Redesigning a minibinder against a streptococcal MarR regulator

The target is a MarR family transcription regulator from Streptococcus, or possibly one domain of it. Its binding site combines a largely hydrophobic stretch of the C-terminal helices with helices and loops nearer the N-terminus.

Target sequence: MRGSRFKDISIKEMHTIDVIGKFPDVTPSQVSKELLVILGTVTTSLNNLERKAYIERIRSEQDRRVVHLHLTKKGRLVHRLHKRFHKAMVEKIIDGVSKEEMDVMSKGLTNLYQFLEDLK

The starting binder has 83 residues and three helices: NNESLAVRVFKALVRTLVENLGKVKEKAPPETYMALVDQNADAFGRLIERLQKAEEESKKEILAELIDELEKQITISEQILAQ

Structure prediction before any mutation:
């Protein structure tokens, strides 16, 4: 996703690629639900990604109104590289964390979860 | 004050997420807000379950995934606000 190798992919487009890579045969409607954005925004991202050869659309043989999404070889490559670089970055952030600091983060997670539950 | 980078990053991400949730509540349709709250609760609830069951040496990886999940949910909330 860095500029020099994959300059033509935005952060929004990378999230769309991630959803398609995570959920085989996902539909545009399911992407919309997963990312919590309207279908029109998803459709624009899919059009751009298809034009750039990161994804392909495949119509269902059972119901030609249904479109399934696949990553191309190029899409799978960028998905793997993005995941690898992100994991390495997060691992460097977490490196050297003490047990006491992990307990702080665990408590903070519990508090965040309770806050979210109280919003329901 | 010698907080590690990890704790500082964690606190900043939680603050940003909570602030974004407030903005989504004000600006987005109620059903979108509640879907976002539900998605966040599900994700963080699963991480809590994994932490409770984890051996000590596995906890660092789960907390790394917590940072990743916070960044993901912040990005989703920002996309909602940009609509």
């Amino acid at each position: 996703m860095r500029g020099s190798r994959f300059k033509d992919i935005s952060i929004k487009e990378m999230h769309t690629i991630d959803v398609i890579g995570k959920f085989p045969d996902v539909t545009p409607s399911q992407v919309s639900k997963e990312l919590l954005v309207i279908l029109g925004t998803v459709t624009t991202s899919l059009n751009n990604l298809e034009r750039k050869a990161y994804i392909e659309r495949i119509r269902s043989e059972q119901d030609r109104r249904v479109v399934h999404l696949h990553l191309t070889k190029k899409g799978r490559l960028v998905h793997r590289l993005h995941k690898r670089f992100h994991k390495a970055m997060v691992e460097k952030i977490i490196d050297g964390v003490s047990k006491e600091e992990m307990d702080v983060m665990s408590k903070g997670l519990t508090n965040l979860y309770q806050f979210l539950e109280d919003l329901k | 004050n010698n907080e590690s980078l990890a704790v500082r990053v964690f606190k900043a991400l939680v603050r940003t997420l909570v602030e974004n949730l407030g903005k989504v509540k004000e600006k987005a349709p109620p059903e979108t807000y509640m879907a976002l709250v539900d998605q966040n609760a599900d994700a963080f609830g699963r991480l809590i379950e994994r932490l409770q069951k984890a051996e000590e040496e596995s906890k660092k990886e789960i907390l790394a995934e917590l940072i990743d999940e916070l960044e993901k949910q912040i990005t989703i909330s920002e996309q909602i606000l940009a609509q």

All structures and outcomes here come from comparing computer predictions, and none is measured. Each trial makes three replacements in the binder at once, so explanations involving any single one are inferences.

Trial 1 combines p.Leu5Val, p.Ala6Leu and p.Ala41Ile. In helix 1, Leu5 rests on target Ile93, and Ala6 on target Ile93 and Ile94; Ala41, in helix 2, grazes the target's C-terminal end. For this binder, the set is predicted to hinder binding. Leu6 and Ile41 pack more extensively, but binder positions 5 and 9 lose target Ile93. Extra bulk at position 6 may push helix 1 out of place.

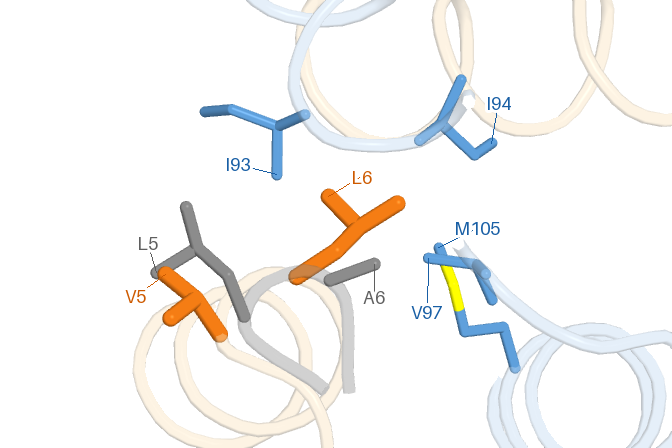
Replacements p.Ala6Leu and p.Leu5Val, with old side chains gray, new ones orange, and target Ile93, Ile94, Val97 and Met105 blue. Here and below, any dashes link polar atoms that lie close in one sampled model; some don't hold up in repeat predictions, and the text doesn't count them.

Trial 2 tests p.Tyr33Val, p.Leu36Ile and p.Leu70Met. Binder Leu36 packs against the target's own Leu36, while Tyr33 and Leu70 only brush target Leu119 and Leu112, respectively. The predicted change in binding is essentially none. Ile36 and Met70 keep their partners, as suits conservative hydrophobic swaps. Val33 loses target Leu119, but binder Lys25 picks it up, perhaps compensating.

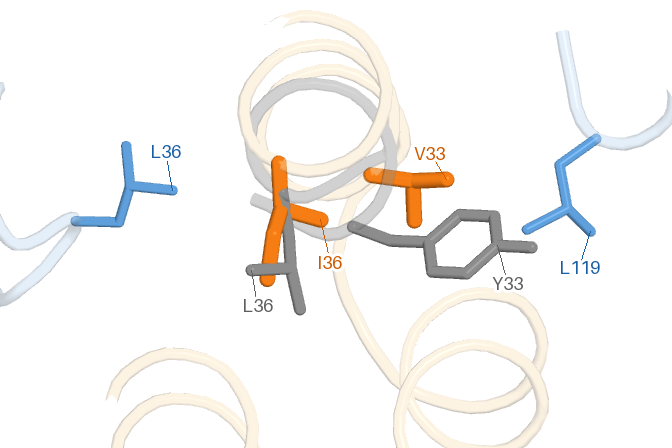
Replacements p.Leu36Ile and p.Tyr33Val with target Leu36 and Leu119.

Trial 3 makes p.Ala6Gly, p.Asp68Ser and p.Lys72Asp. Ala6 lies on target Ile93 and Ile94. In helix 3, Asp68 hydrogen-bonds to target His86, and Lys72 sits near the like-charged target Lys22. Applied to the best design so far, these replacements favor predicted binding and are carried forward. Gly6 forms a backbone-to-backbone hydrogen bond with target Ile93, suggesting that losing the methyl group allows a closer approach. Asp72 removes a likely repulsion, while Ser68 gives up the bond to target His86.

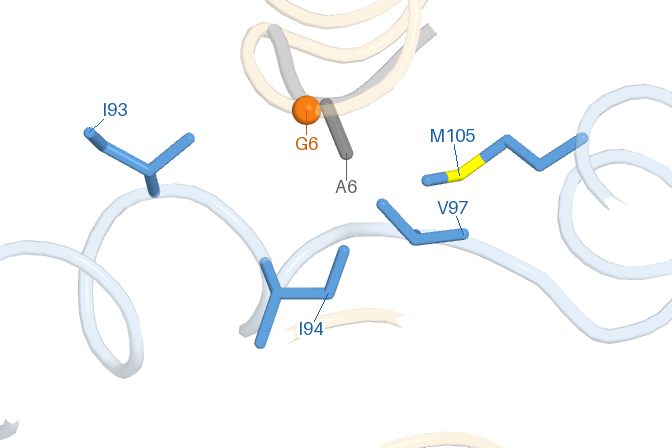
Replacement p.Ala6Gly among target Ile93, Ile94, Val97 and Met105.

Trial 4 brings p.Lys23Glu, p.Leu47Ile and p.Ile76Ala. Lys23 has no stable target partner, Leu47 grazes target Leu109, and Ile76 leans on target Leu36. Given these changes, the variant is expected to roughly equal the best design so far, which stays in place. Ile47 settles against target Leu109, while Ala76 loses target Leu36, so gained and lost packing may cancel.

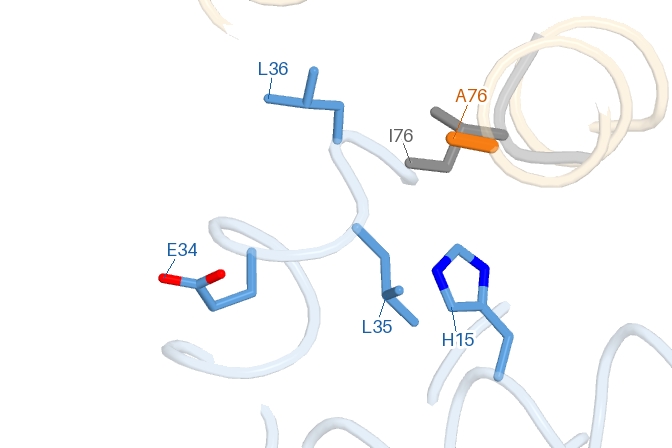
Replacement p.Ile76Ala near target His15, Glu34, Leu35 and Leu36.

Trial 5 introduces p.Leu13Asn, p.Gln39Met and p.Gln79Gly. Leu13 makes no lasting target contact, Gln39 hydrogen-bonds to the backbone of target Glu34, and Gln79 lies against target Lys12 and Val37. With these replacements, the binder is predicted to rank above the best design so far, and all three are kept. Met39 trades the polar bond for packing against target Leu36, a natural partner for its nonpolar chain. Gly79 only skims target Val37, and Asn13 has no stable partner. Binder Glu71, Ile74 and Glu78 now engage target Arg2, possibly because less bulk at 79 lets helix 3 resettle.

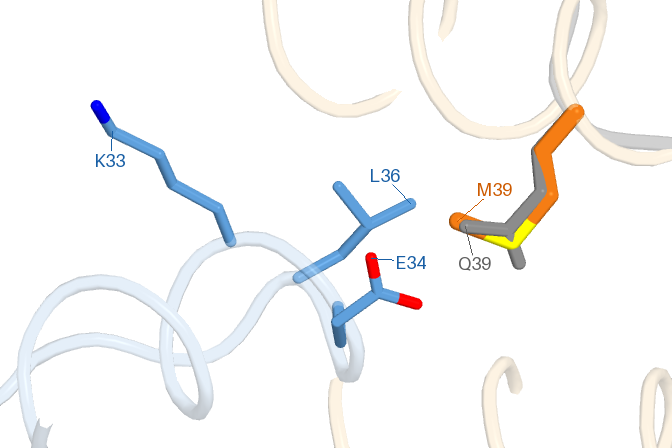
Replacement p.Gln39Met beside target Lys33, Glu34 and Leu36.

Trial 6 tests p.Ala35Lys, p.Glu78Arg and p.Ile80Leu. Ala35 and Ile80 both touch target Leu36, and Glu78 forms a salt bridge with target Arg2. Modelled binding strength seems lower than for the best design so far. Leu80 keeps its contact, but Lys35 hardly meets target Leu36 and Arg78 loses the bridge. Binder Gln83 also loses a hydrogen bond to target Thr41. A long, charged residue at 35 may suit its hydrophobic neighbour poorly, though the causes cannot be separated.

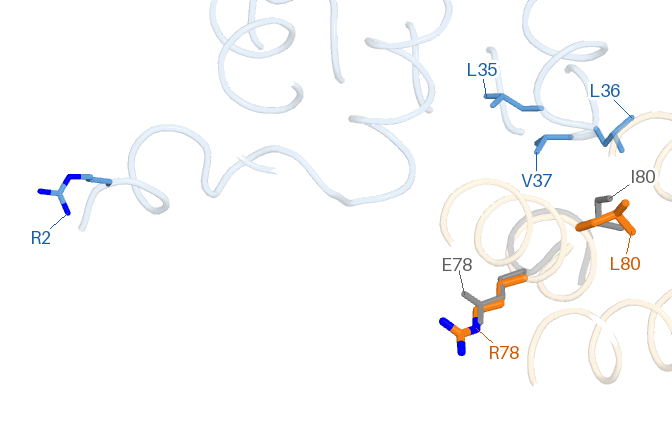
Replacements p.Ile80Leu and p.Glu78Arg with target Arg2, Leu35, Leu36 and Val37.

Trial 7 alters helix 2 with p.Ala35Gly, p.Ala41Val and p.Phe44Thr. Ala35 touches target Leu36; Ala41 grazes target Tyr113, Leu116, Glu117 and Lys120; and Phe44 covers target Leu109, Leu112 and Leu116. For this binder, the combination is computed to be about binding-neutral, and it is not kept. Val41 turns its glancing contacts into packing, Thr44 exchanges target Leu116 for Tyr113, and Gly35 keeps only a faint contact. Growth at 41 may offset shrinkage at 44.

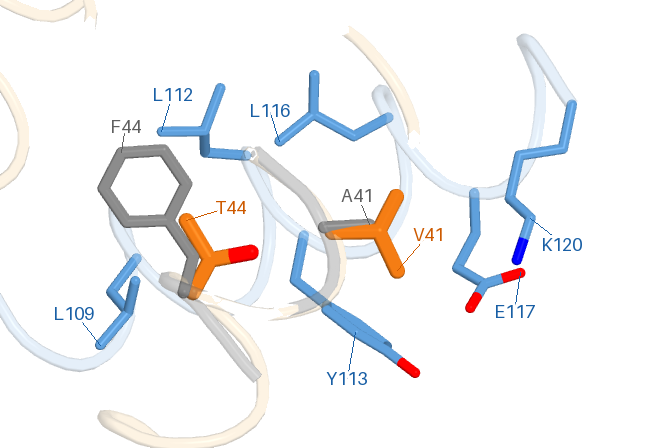
Replacements p.Phe44Thr and p.Ala41Val along target Leu109, Leu112, Tyr113 and Leu116.

Trial 8 combines p.Val9Met, p.Ile48Val and p.Gln83Asn. Val9 meets target Ile93, and Ile48 meets target Leu109 and Tyr113. The binder's terminal Gln83 rests on target Val37 and hydrogen-bonds to target Thr41 and the Ile38 backbone. The predicted change in binding is a large decrease. Met9 and Val48 keep their partners, but Asn83, one methylene shorter, makes neither bond. The backbone bond from binder Gly6 also disappears. Lost reach at 83 and crowding near target Ile93 are both plausible causes.

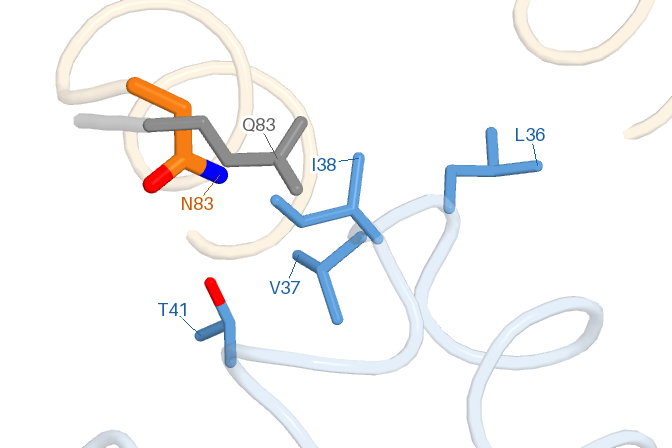
Replacement p.Gln83Asn beside target Leu36, Val37, Ile38 and Thr41.

Trial 9 makes p.Ala35Trp, p.Lys60His and p.Ala64Ile. Ala35 sits on target Leu36 and Ala64 on target Ile94. Lys60 lies across target Ile94 and Met102 and bonds to the backbone of target Asp95 and Val97. Applied to the best design so far, the set strongly disfavors predicted binding. His60 bonds to the target Ile94 backbone instead, Ile64 adds target Val90 and Glu91, and Trp35 keeps its partner. Helix 3 loses its grip on target Arg2, suggesting that the bulkier residues, or the shorter reach of histidine, shift the binder.

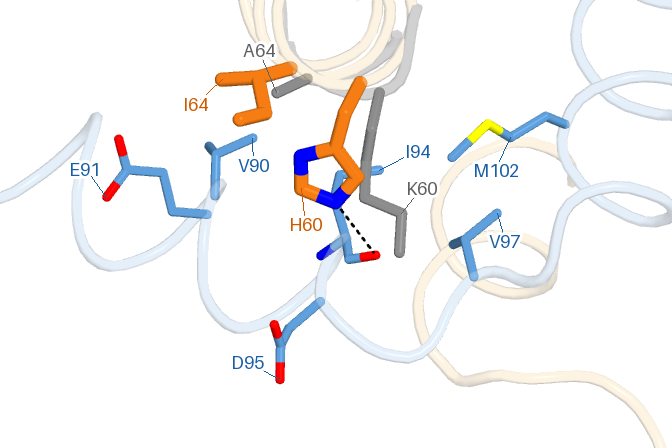
Replacements p.Lys60His and p.Ala64Ile with target Val90, Glu91, Ile94, Asp95 and Val97.

Trial 10 brings p.Arg15Lys, p.Ile48Lys and p.Glu78Arg. Arg15 has no regular target partner, Ile48 contacts target Leu109 and Tyr113, and Glu78 pairs with target Arg2. Given these replacements, the variant is expected to bind about as well as the best design so far, and it is set aside. Lys48 preserves the packing and adds target Thr110, probably through its hydrocarbon stem. Arg78 again loses the salt bridge, so that loss alone is unlikely to explain trial 6.

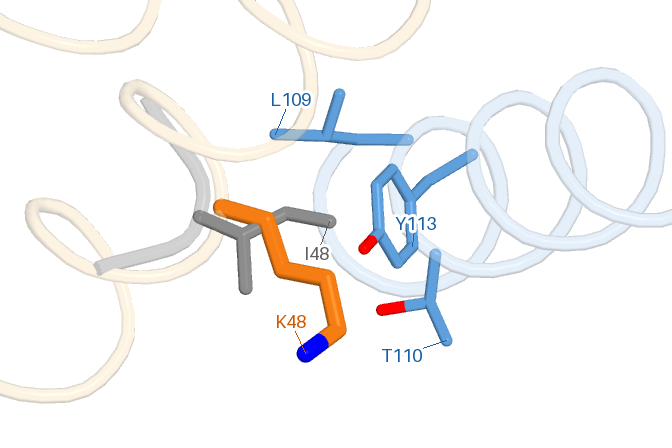
Replacement p.Ile48Lys against target Leu109, Thr110 and Tyr113.

Trial 11 tests p.Ser4Lys, p.Lys11Arg and p.Gln83Ala. Ser4 bonds to target Glu101 through both backbone and side chain, Lys11 has no settled contact, and Gln83 bonds to target Ile38 and Thr41. With these changes, the binder likely ranks below the best design so far in predicted binding. Lys4 retains only the backbone bond, Arg11 brushes target Val104, and Ala83 makes neither of glutamine's bonds. Binder Lys60 loses its bonds to the target backbone too, so missing hydrogen bonds are a reasonable explanation.

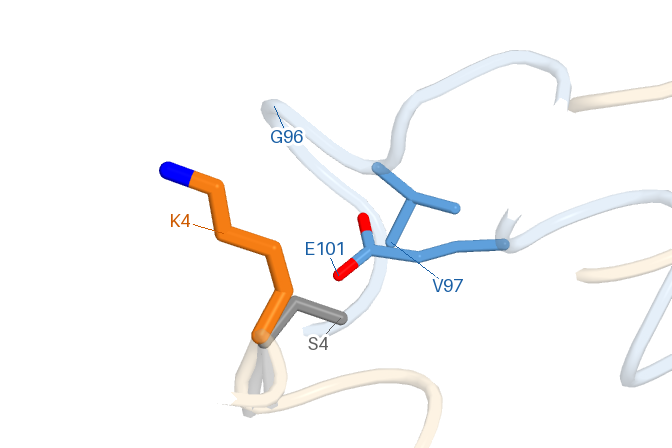
Replacement p.Ser4Lys near target Gly96, Val97 and Glu101.

Trial 12 introduces p.Leu5Trp, p.Asp38Ser and p.Gln83His. Leu5 touches target Ile93, Asp38 forms a salt bridge with target Lys120, and Gln83 holds target Val37, Ile38 and Thr41. Computed binding strength appears lower than for the best design so far. Trp5 adds target Lys92, Ser38 drops the bridge, and His83 bonds to target Thr41 but misses the Ile38 backbone. The bridge also vanishes in trial 7 at no net cost, which points tentatively to position 83 or 5.

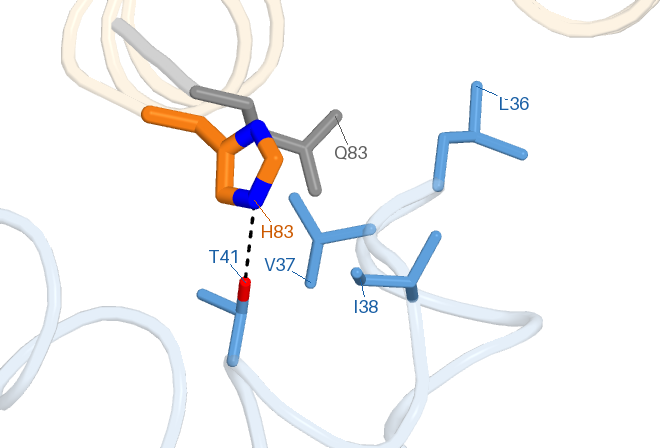
Replacement p.Gln83His beside target Leu36, Val37, Ile38 and Thr41.

Trial 13 combines p.Ala41Leu, p.Glu71Asp and p.Asp72Ser. Ala41 skims the target's C-terminal end, Glu71 touches target Met1 and Arg2 and bonds to target His86, and Asp72 grazes target His15. For this binder, the set is predicted to be roughly binding-neutral and is not adopted. Leu41 packs against target Tyr113, Leu116, Glu117 and Lys120, perhaps balancing the contacts that the shorter Asp71 gives up. Ser72 remains peripheral.

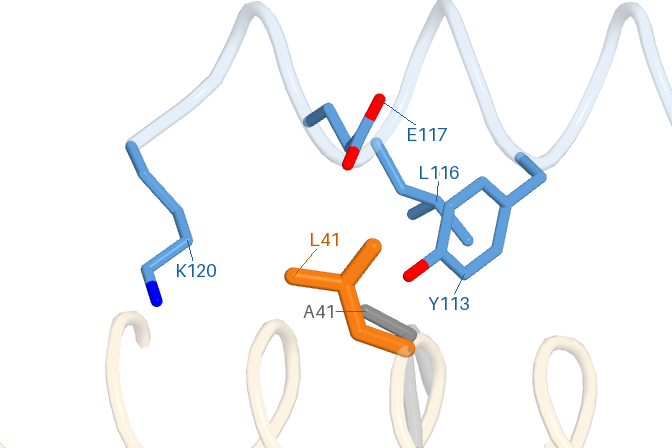
Replacement p.Ala41Leu with target Tyr113, Leu116, Glu117 and Lys120.

Trial 14 makes p.Leu5Met, p.Gly6Trp and p.Gly79Val. Leu5 packs against target Ile93, Gly6 bonds to that residue's backbone, and Gly79 lightly touches target Val37. The computed change in binding is a large decrease. Trp6 contacts target Ile93 and Val97 but loses the backbone bond, and binder positions 4, 5, 7 and 9 all lose packing. Val79 gains packing against target Lys12 and Val37. As in trial 1, bulk at position 6 probably wedges helix 1 away.

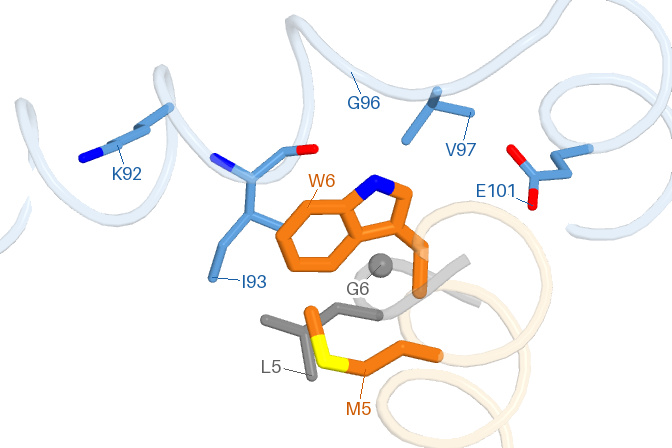
Replacements p.Gly6Trp and p.Leu5Met among target Lys92, Ile93, Gly96, Val97 and Glu101.

Trial 15 tests p.Phe10Tyr, p.Val18Tyr and p.Asn40Phe. Phe10 lies on target Met105 and Gly108, Val18 on target Phe115, and Asn40 on target Leu116. Applied to the best design so far, these replacements disfavor modelled binding. Tyr10 trades target Gly108 for Leu109, Tyr18 adds target Leu112, and Phe40 keeps its partner, while binder Gln83 loses its bond to target Thr41. Burying a hydroxyl at 10 could be costly, but the contacts give no clear explanation.

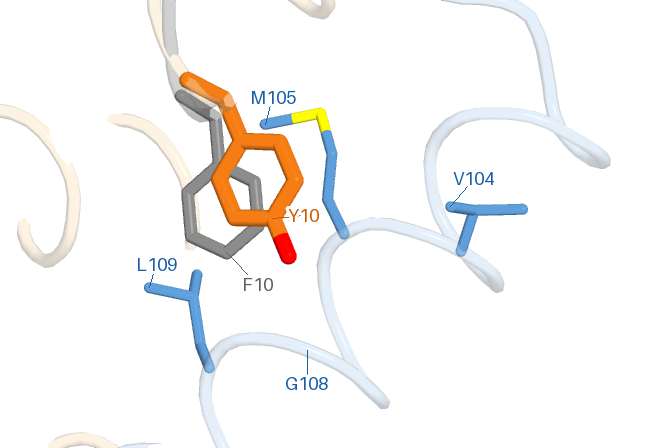
Replacement p.Phe10Tyr against target Val104, Met105, Gly108 and Leu109.

Trial 16 brings p.Glu3Gln, p.Met34Phe and p.Glu78Pro. Glu3 brushes target Glu101, Met34 rests on target Lys120, and Glu78 pairs with target Arg2. Given these changes, the variant is expected to fall short of the best design so far. Gln3 changes little, Phe34 only grazes target Leu119, and Pro78 has no stable partner. Proline may distort helix 3, which would fit the loss of nearby contacts with target Arg2 and Thr41.

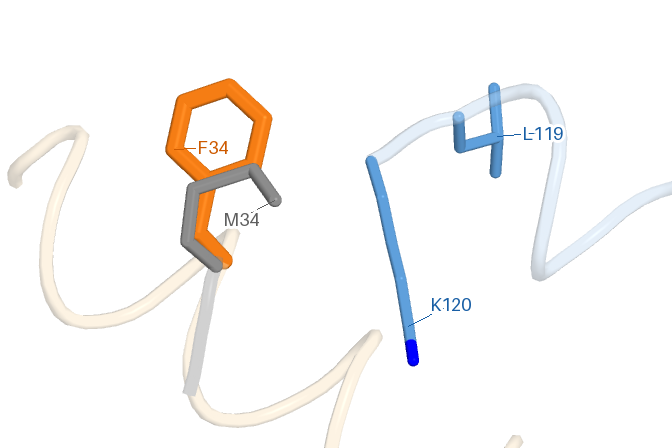
Replacement p.Met34Phe near target Leu119 and Lys120.

The best design overall comes from trial 5 and carries p.Ala6Gly, p.Leu13Asn, p.Gln39Met, p.Asp68Ser, p.Lys72Asp and p.Gln79Gly. It is predicted to bind far better than the starting design, and its interface is modelled with confidence.

Final sequence: NNESLGVRVFKANVRTLVENLGKVKEKAPPETYMALVDMNADAFGRLIERLQKAEEESKKEILAELISELEDQITISEGILAQ

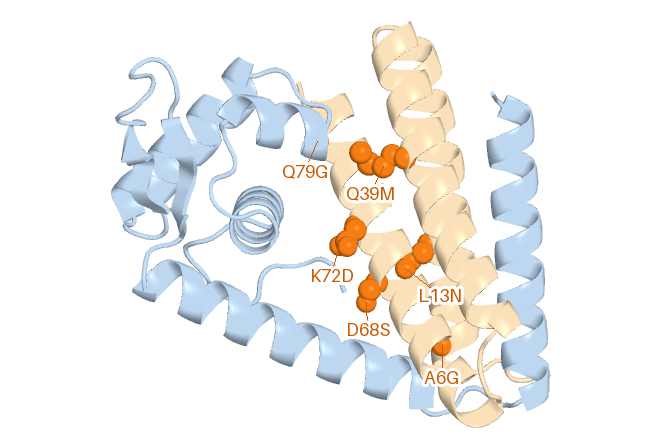
The final complex, with the target pale blue, the binder pale orange, and side chains that differ from the start as orange spheres.

The predictions favor a broad hydrophobic face held by well-placed hydrogen bonds. Binder Val7, Phe10, Phe44, Ile48, Leu63, Leu66 and Ile67 cover the target helix running through Met105 and Leu109. Binder Leu5 and Val9 flank target Ile93, while binder Ala35, Leu36, Met39, Ile76 and Ile80 surround target Leu36. The favored polar anchors are Ser4 for target Glu101, Lys60 for the target backbone at Asp95 and Val97, and Gln83 for target Ile38 and Thr41.

Although no replacement is tested alone, the predictions also favor glycine at binder positions 6 and 79, a small residue at 35, and no positive charge at 72. Positions 41, 44 and 48 tolerate some variation, and the salt bridges to target Arg2 and Lys120 appear dispensable. The changes to avoid are bulk at position 6, large side chains at 35 and possibly 64, proline at 78, and giving up the glutamine at 83.